The target is a YkgJ family cysteine cluster protein from Nitrospirota. Its binding site is a hydrophobic patch where helices meet strands, bordered by charged side chains and loops.

Target sequence: MELIQIKPLPQLVPSRVCLSCEVCCRFPEADSFLRPYFTAEEIGRAVAAGVEAAHFSDRAGCQVSLVPNSHGEGYHCPAFDPATSHCRIYHVRPLDCQIYPFAVMWDADHSRAVLGWDTKCPFMRDQVETGNGPADIQAYADRIAALVEGDDSLERFATNPPLIGRFQEDVVILRPLPRLTARLKA

Starting design, a 69-residue minibinder: GRRLTRAERRRIRRKFAIAQLMFEEAPPEHKRDVYETMLHIANASPEAALRRELLREAFRQYARFAASQ

The two are predicted to dock like this:
């Protein structure tokens, strides 16, 4: 069974901005807990698109293994091309990357699943500081929450628990995800 | 706690200010969730003086909201 197709949400951050930005594809450590998680179906799509299977340690779902930067310190996603700053699998990105800068994560006490947005995204920071960004973020968060809290999505999260990230201090929490919380604690 | 550089302090203050803007926009039923973020940003500061300053600001902002309900 394929991953439930998440029909493309229109991205809040324009694609041209994301394709020229490397913030979410580079990591300081090889074992960063921020590495994107790929479900079994997403691994299959990434491999079919040219990412070597060796970067996935568990075909049932895992965070992708990173590649050392060829210059300087740090690491990057194997799908990221440092020469062009493009994700080579942009058209089949995992859900984790599709909703960035939004994040589904546990709160600090690991008691509730919450939806927030990652302040490391430069475009979103600028939008919040200079315009109607807060209103736009809130409206888009409601659309993501509706998708995440749908029955099929709840089951997908329950069978892929690492899709719910660890608490990140750089993420502004926007709202709880009560149906997801209840499903995970049932 | 270690001392923060000027750049690190500015980065923390920027994150906190962003959370304050999101708090003002949040609907009443979600204001507590955004407030939780303001507290976590403040408590993550390794400098006690900055931590106290940000906690005081978070409390003032939430108290103003609560008084308006």
């Amino acid at each position: 069974m394929e991953l439930i197709q998440i029909k493309p949400l229109p991205q809040l951050v324009p694609s041209r901005v994301c394709l020229s930005c490397e913030v979410c594809c580079r990591f300081p450590e090889a074992d960063s807990f921020l590495r994107p998680y790929f479900t079994a179906e997403e691994i299959g799509r990434a491999v079919a698109a040219g990412v070597e299977a060796a970067h996935f340690s568990d075909r049932a779902g895992c965070q992708v293994s990173l590649v050392p930067n060829s210059h300087g310190e740090g690491y990057h996603c194997p799908a990221f091309d440092p020469a062009t700053s493009h994700c080579r699998i942009y058209h089949v990105r995992p859900l984790d990357c599709q909703i960035y800068p939004f994040a589904v994560m546990w709160d600090a006490d690991h008691s509730r699943a919450v939806l927030g947005w990652d302040t490391k995204c430069p475009f979103m920071r600028d939008q919040v500081e200079t315009g109607n960004g807060p209103a736009d973020i809130q409206a888009y968060a409601d659309r993501i929450a509706a998708l995440v809290e749908g029955d099929d999505s709840l089951e997908r999260f329950a069978t892929n628990p690492p899709l719910i990230g660890r608490f990140q201090e750089d993420v502004v929490i926007l709202r709880p995800l009560p149906r997801l919380t209840a499903r995970l604690k049932a | 706690g270690r001392r923060l550089t000027r750049a690190e302090r500015r980065r923390i203050r920027r994150k906190f200010a962003i959370a304050q803007l999101m708090f003002e926009e949040a609907p009443p039923e979600h204001k507590r969730d955004v407030y939780e973020t303001m507290l976590h940003i403040a408590n993550a500061s390794p400098e006690a003086a900055l931590r106290r300053e940000l906690l005081r600001e978070a409390f003032r902002q939430y108290a103003r909201f609560a008084a308006s309900q």

Every structure and every effect on binding described here comes from computation, with no experiment behind it.

In the starting design, the binder's first helix lays Ile18, Leu21 and Met22 against the patch around target Trp117 and Val128, while binder Arg14 and Lys15 form salt bridges with acidic residues at its rim. A loop carrying His30 leads into the second helix, where Asp33, Glu36, Thr37 and His40 face target Arg112 and the stretch from Phe167 to Pro176. Each mutant is made from, and compared with, the working design, meaning the best sequence so far.

If His30Gln is engineered into this binder, the target is predicted to find it a far looser partner. Binder His30 rests against target Arg175 and Pro176, and with glutamine there the complex has no reliable arrangement. The flat imidazole ring may offer a packing surface that a flexible amide cannot replace. His30 stays.

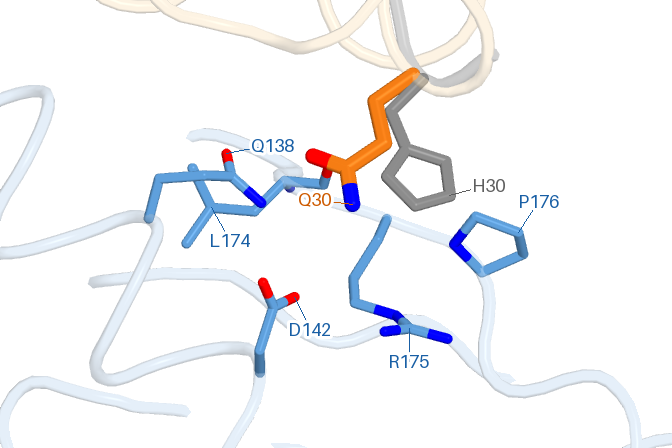
His30Gln overlaid on the earlier design's pose, with the old side chain gray, the new one orange, and target Gln138, Asp142, Leu174, Arg175 and Pro176 blue. Here and below, any dashes link polar atoms that lie close in one sampled model; only those that persist from model to model count as bonds in the text.

Carrying Thr37Leu, the binder is expected to attach much less firmly. Thr37, in the second helix, touches target Val172 and hydrogen-bonds to the backbone of Ile173. The mutant cannot be placed with confidence, plausibly because leucine removes the hydroxyl and adds bulk close to the target strand. The substitution is dropped.

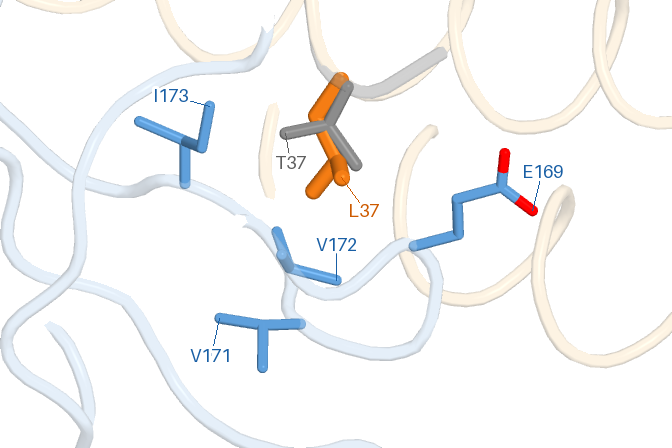
Thr37Leu overlaid on the earlier pose, beside target Glu169, Val171, Val172 and Ile173.

For this binder, Met22Leu is predicted to be roughly binding-neutral. From the first helix, leucine keeps methionine's contacts with target Val128, Pro134, Ile137, Val172 and Leu174, loses Trp117, and adds a backbone hydrogen bond to Gln138. Nearby packing also shifts: binder Ala19 gains target Val172, for example, while binder Pro27 loses target Gln138. Gains and losses appear to cancel, and Met22 stays.

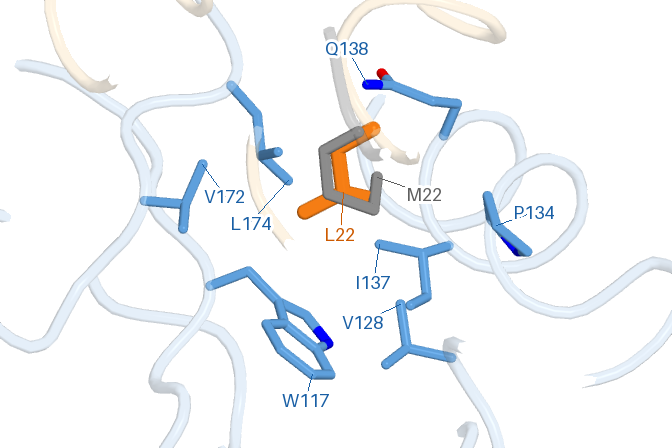
Met22Leu among target Trp117, Val128, Pro134, Ile137, Gln138, Val172 and Leu174.

In the event of His40Phe, computed affinity for the target decreases sharply. His40, in the binder's second helix, lies against target Phe167. Pairing two phenyl rings looks reasonable, yet no dependable binding mode emerges. The position may not accommodate a larger, wholly nonpolar ring, and phenylalanine is not kept.

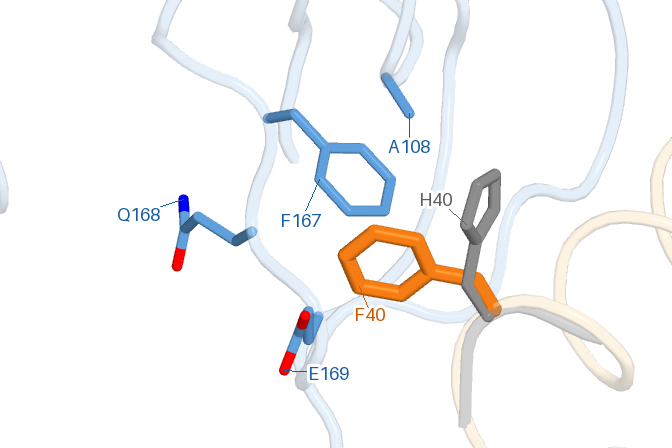
His40Phe overlaid on the earlier pose, near target Ala108, Phe167, Gln168 and Glu169.

Once Arg14Ala is in the sequence, predicted affinity is far lower. Binder Arg14 reaches from the first helix to form salt bridges with target Asp126 and Glu129, and it lies against Arg125 despite their shared charge. Alanine can form neither bridge, and the mutant's placement is uncertain. The two attractions seem to outweigh the nearby repulsion, and arginine stays.

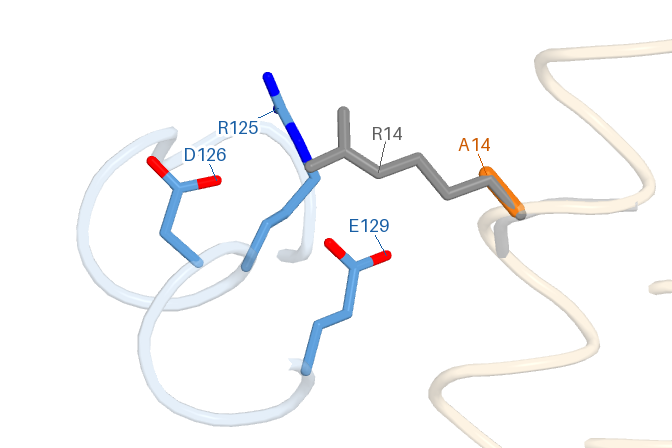
Arg14Ala overlaid on the earlier pose, facing target Arg125, Asp126 and Glu129.

The computed verdict on Met22Tyr is greatly reduced binding. Binder Met22 sits in the middle of the hydrophobic patch, and the tyrosine mutant finds no convincing fit. Since leucine is tolerated, the pocket probably accepts medium aliphatic side chains but has trouble with a rigid ring tipped by a hydroxyl. Methionine is retained.

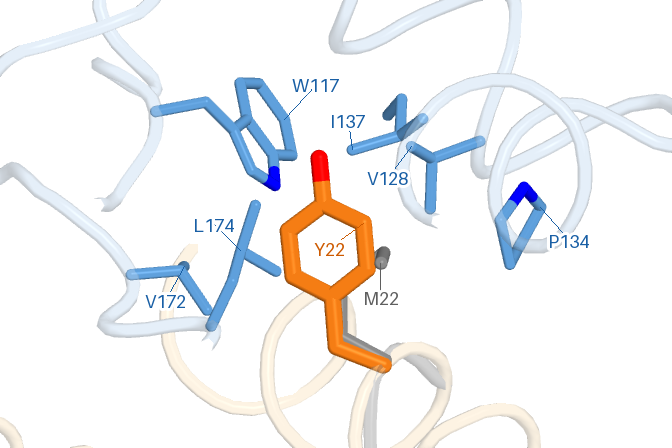
Met22Tyr overlaid on the earlier pose, among target Trp117, Val128, Pro134, Ile137, Val172 and Leu174.

If Asp33Asn is introduced, the target is expected to find the binder a much looser partner. Asp33, early in the second helix, forms a salt bridge with target Arg112 and touches Arg175 and Pro176. Asparagine has a similar shape but no charge, and the resulting complex is too uncertain to read. In this sequence, the salt bridge may be needed to seat the helix. Asp33 stays.

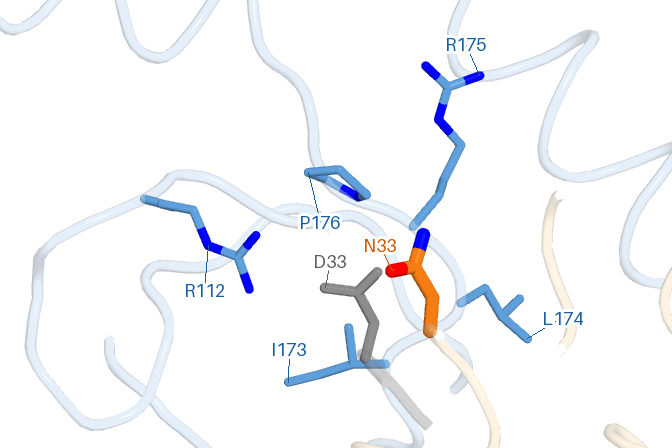
Asp33Asn with target Arg112, Ile173, Leu174, Arg175 and Pro176.

Carrying Arg14Gln, the binder is predicted to attach far less firmly. Glutamine offers more length and polarity than alanine, but it also leaves the binder without a well-defined position on the target. Together, the two mutants suggest that target Asp126 and Glu129 call for arginine's positive charge, and perhaps its full reach. The starting sequence remains the working design.

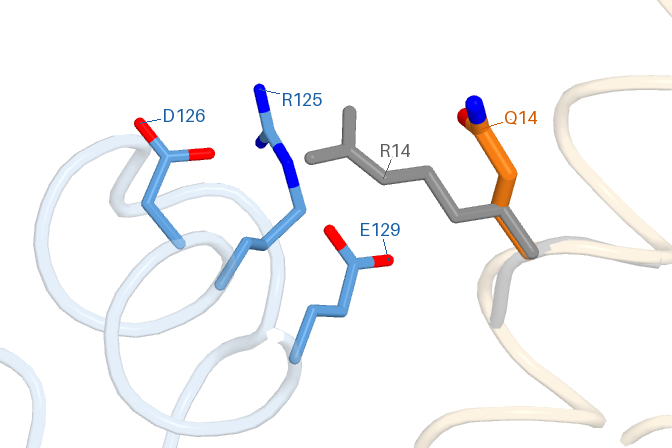
Arg14Gln overlaid on the earlier pose, facing target Arg125, Asp126 and Glu129.

For this binder, His40Asn helps predicted binding. Asparagine keeps the contact with target Phe167, and two more appear along the second helix: binder Glu36 meets target Ile173, and binder Ala44 meets target Glu169. Binder His30 loses touch with target Pro176. A smaller polar side chain may let the helix settle closer, which would also fit the poor result with phenylalanine. His40Asn enters the working design.

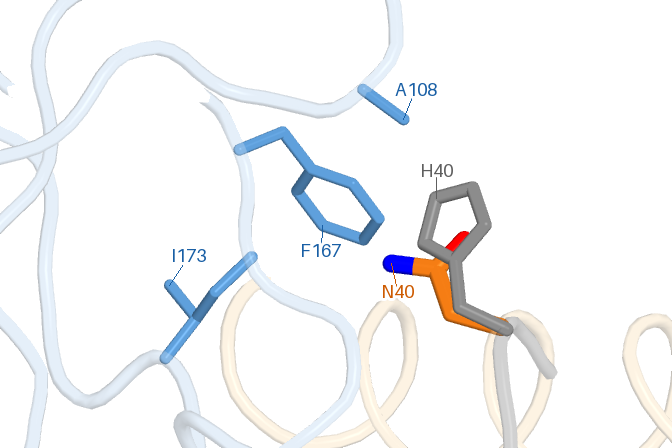
His40Asn beside target Ala108, Phe167 and Ile173.

In the event of Thr37Ser, affinity is expected to increase. Like threonine, binder Ser37 touches target Val172 and hydrogen-bonds to the backbone of Ile173, so the contacts do not explain the gain. Taken with the leucine result, it suggests a tight spot that suits a hydroxyl with little surrounding bulk. The working design now carries Thr37Ser + His40Asn.

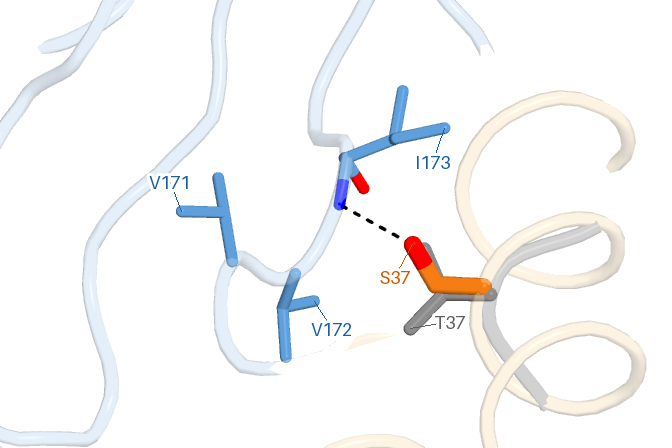
Thr37Ser against target Val171, Val172 and Ile173.

Once Asp33Asn is in this updated sequence, modelled affinity is essentially unchanged. A hydrogen bond to target Arg112 replaces the salt bridge, contact with Arg175 persists, and contact with Ile173 is added. The same substitution is very costly in the starting design, so the second helix may now depend less on the charge. That tolerance cannot be assigned to binder Ser37 or Asn40 individually. With no clear gain, Asp33 stays.

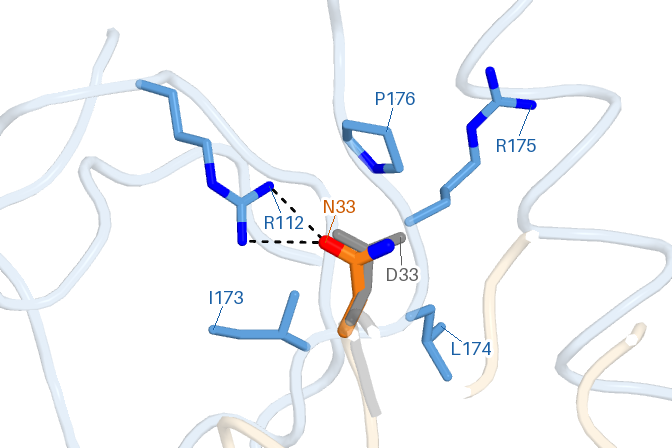
Asp33Asn near target Arg112, Ile173, Leu174, Arg175 and Pro176.

The predicted verdict on Glu25Phe is reduced binding. Glu25, at the end of the first helix, lies against target Pro134 and Ala135, whereas phenylalanine touches only Pro134. Binder Ile18, Ala19 and Met22 gain contacts with target Thr119, Val172 and Leu174, respectively, but binder Arg14 and Ile18 both lose their packing against target Glu129. The ring may nudge the helix into a less favorable position despite the new contacts. Glu25 is kept.

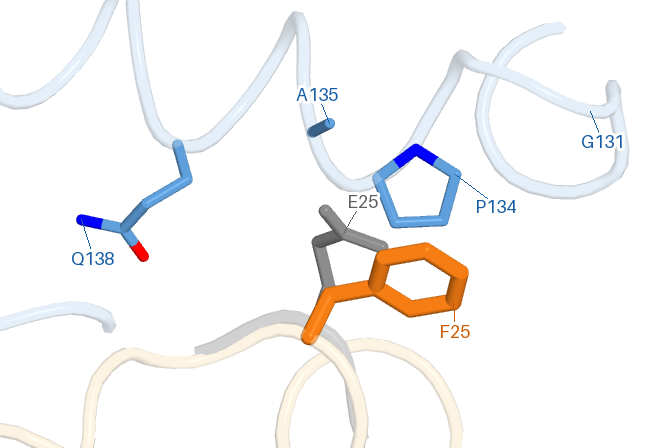
Glu25Phe beside target Gly131, Pro134, Ala135 and Gln138.

If Ile41Ser is built into the binder, the target is predicted to find it a far looser partner. Ile41, in the second helix, only grazes target Glu169, so direct contact does little to explain why the mutant lacks a reliable bound arrangement. Isoleucine may support the binder's own helical packing, which small, polar serine would weaken. Ile41 stays.

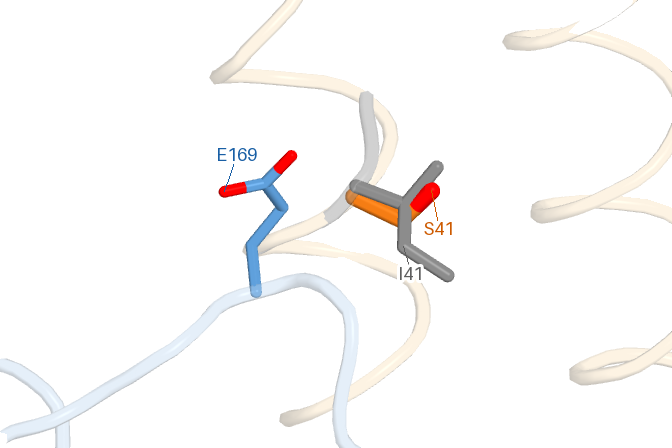
Ile41Ser overlaid on the earlier pose, near target Glu169.

Carrying Ala26Asp, the binder is expected to hold the target much less firmly. Ala26, in the loop after the first helix, makes only glancing contact with target Gln138, and the mutant cannot be positioned with any certainty. Aspartate might bring an unpaired charge to the edge of the hydrophobic patch, or it might distort the loop. Alanine is retained.

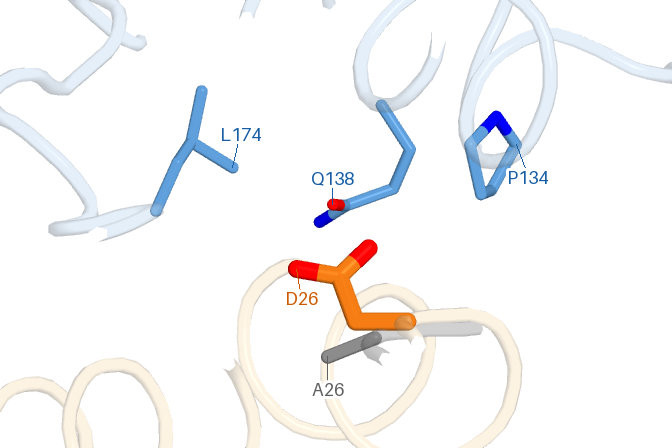
Ala26Asp overlaid on the earlier pose, near target Pro134, Gln138 and Leu174.

For this binder, Ala48Ser is computed to be about binding-neutral. The position lies in the third helix, where neither alanine nor serine makes a lasting contact with the target. An added hydroxyl presumably has nothing to engage across the interface, and it is not carried forward.

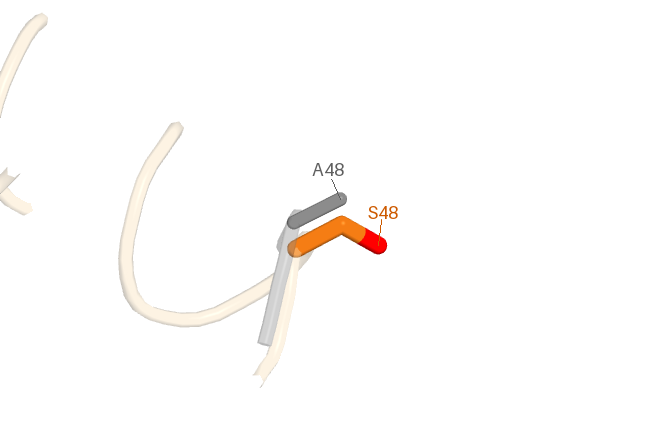
Ala48Ser, with no target residue close enough to be drawn.

In the event of Glu36Arg, predicted affinity falls steeply. Binder Glu36, in the second helix, forms a salt bridge with target Arg112 and touches Ile173, though it also lies near the like-charged Asp107. Arginine could in principle pair with that aspartate, but no trustworthy complex results. Replacing attraction to Arg112 with repulsion is the likely cost, and Glu36 stays.

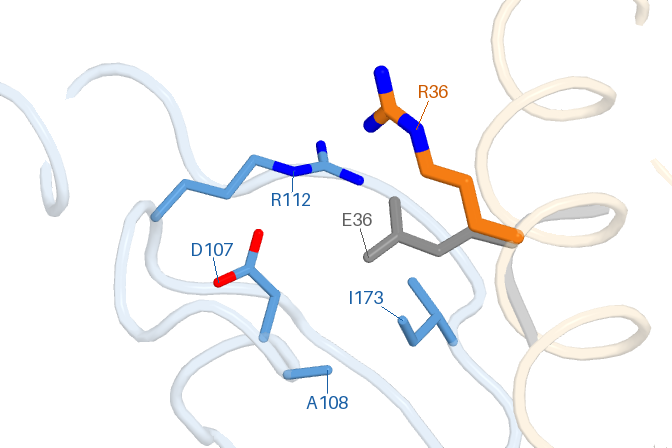
Glu36Arg overlaid on the earlier pose, with target Asp107, Ala108, Arg112 and Ile173.

The best design overall is Thr37Ser + His40Asn. It is predicted to bind far better than the starting design, and its interface is modelled with confidence.

Final sequence: GRRLTRAERRRIRRKFAIAQLMFEEAPPEHKRDVYESMLNIANASPEAALRRELLREAFRQYARFAASQ

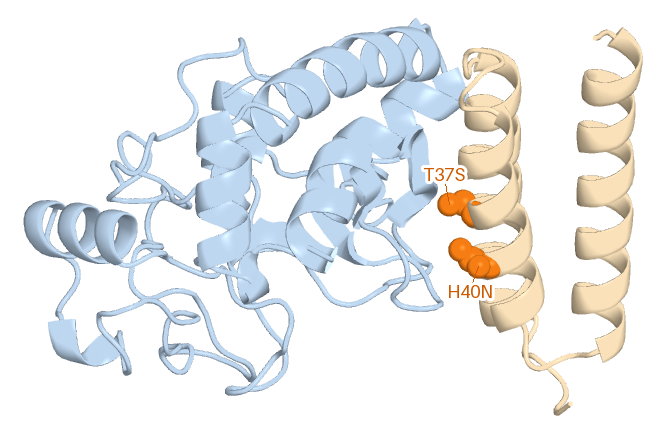
The whole final complex, with the target pale blue, the binder pale orange, and the substituted side chains Ser37 and Asn40 as orange spheres.

The predictions favor a binder that covers the hydrophobic patch with aliphatic side chains and matches the charges around it. On the first helix, Ile18, Leu21 and Met22 cover the area around target Trp117 and Val128, with leucine an acceptable alternative at position 22. Binder Arg14 supplies positive charge to target Asp126 and Glu129, and binder Lys15 does the same for Glu169 and Asp170. The case for Lys15, Ile18 and Leu21 rests on contacts alone, since none is substituted. Around the binder's loop, Glu25, Ala26 and His30 are each preferred to the one alternative tried.

On the second helix, the predictions favor acidic residues at positions 33 and 36, facing target Arg112, although asparagine serves at 33 when Ser37 and Asn40 are both present. The gains come from smaller polar side chains: serine at 37 to hydrogen-bond with the backbone of target Ile173, and asparagine at 40 against target Phe167. The changes to avoid in the binder are added bulk at 37 or 40, aromatic rings at 22 or 25, loss of the charge at 14 or the ring at 30, charge reversal at 36, an acid at 26, and a small polar residue in place of Ile41.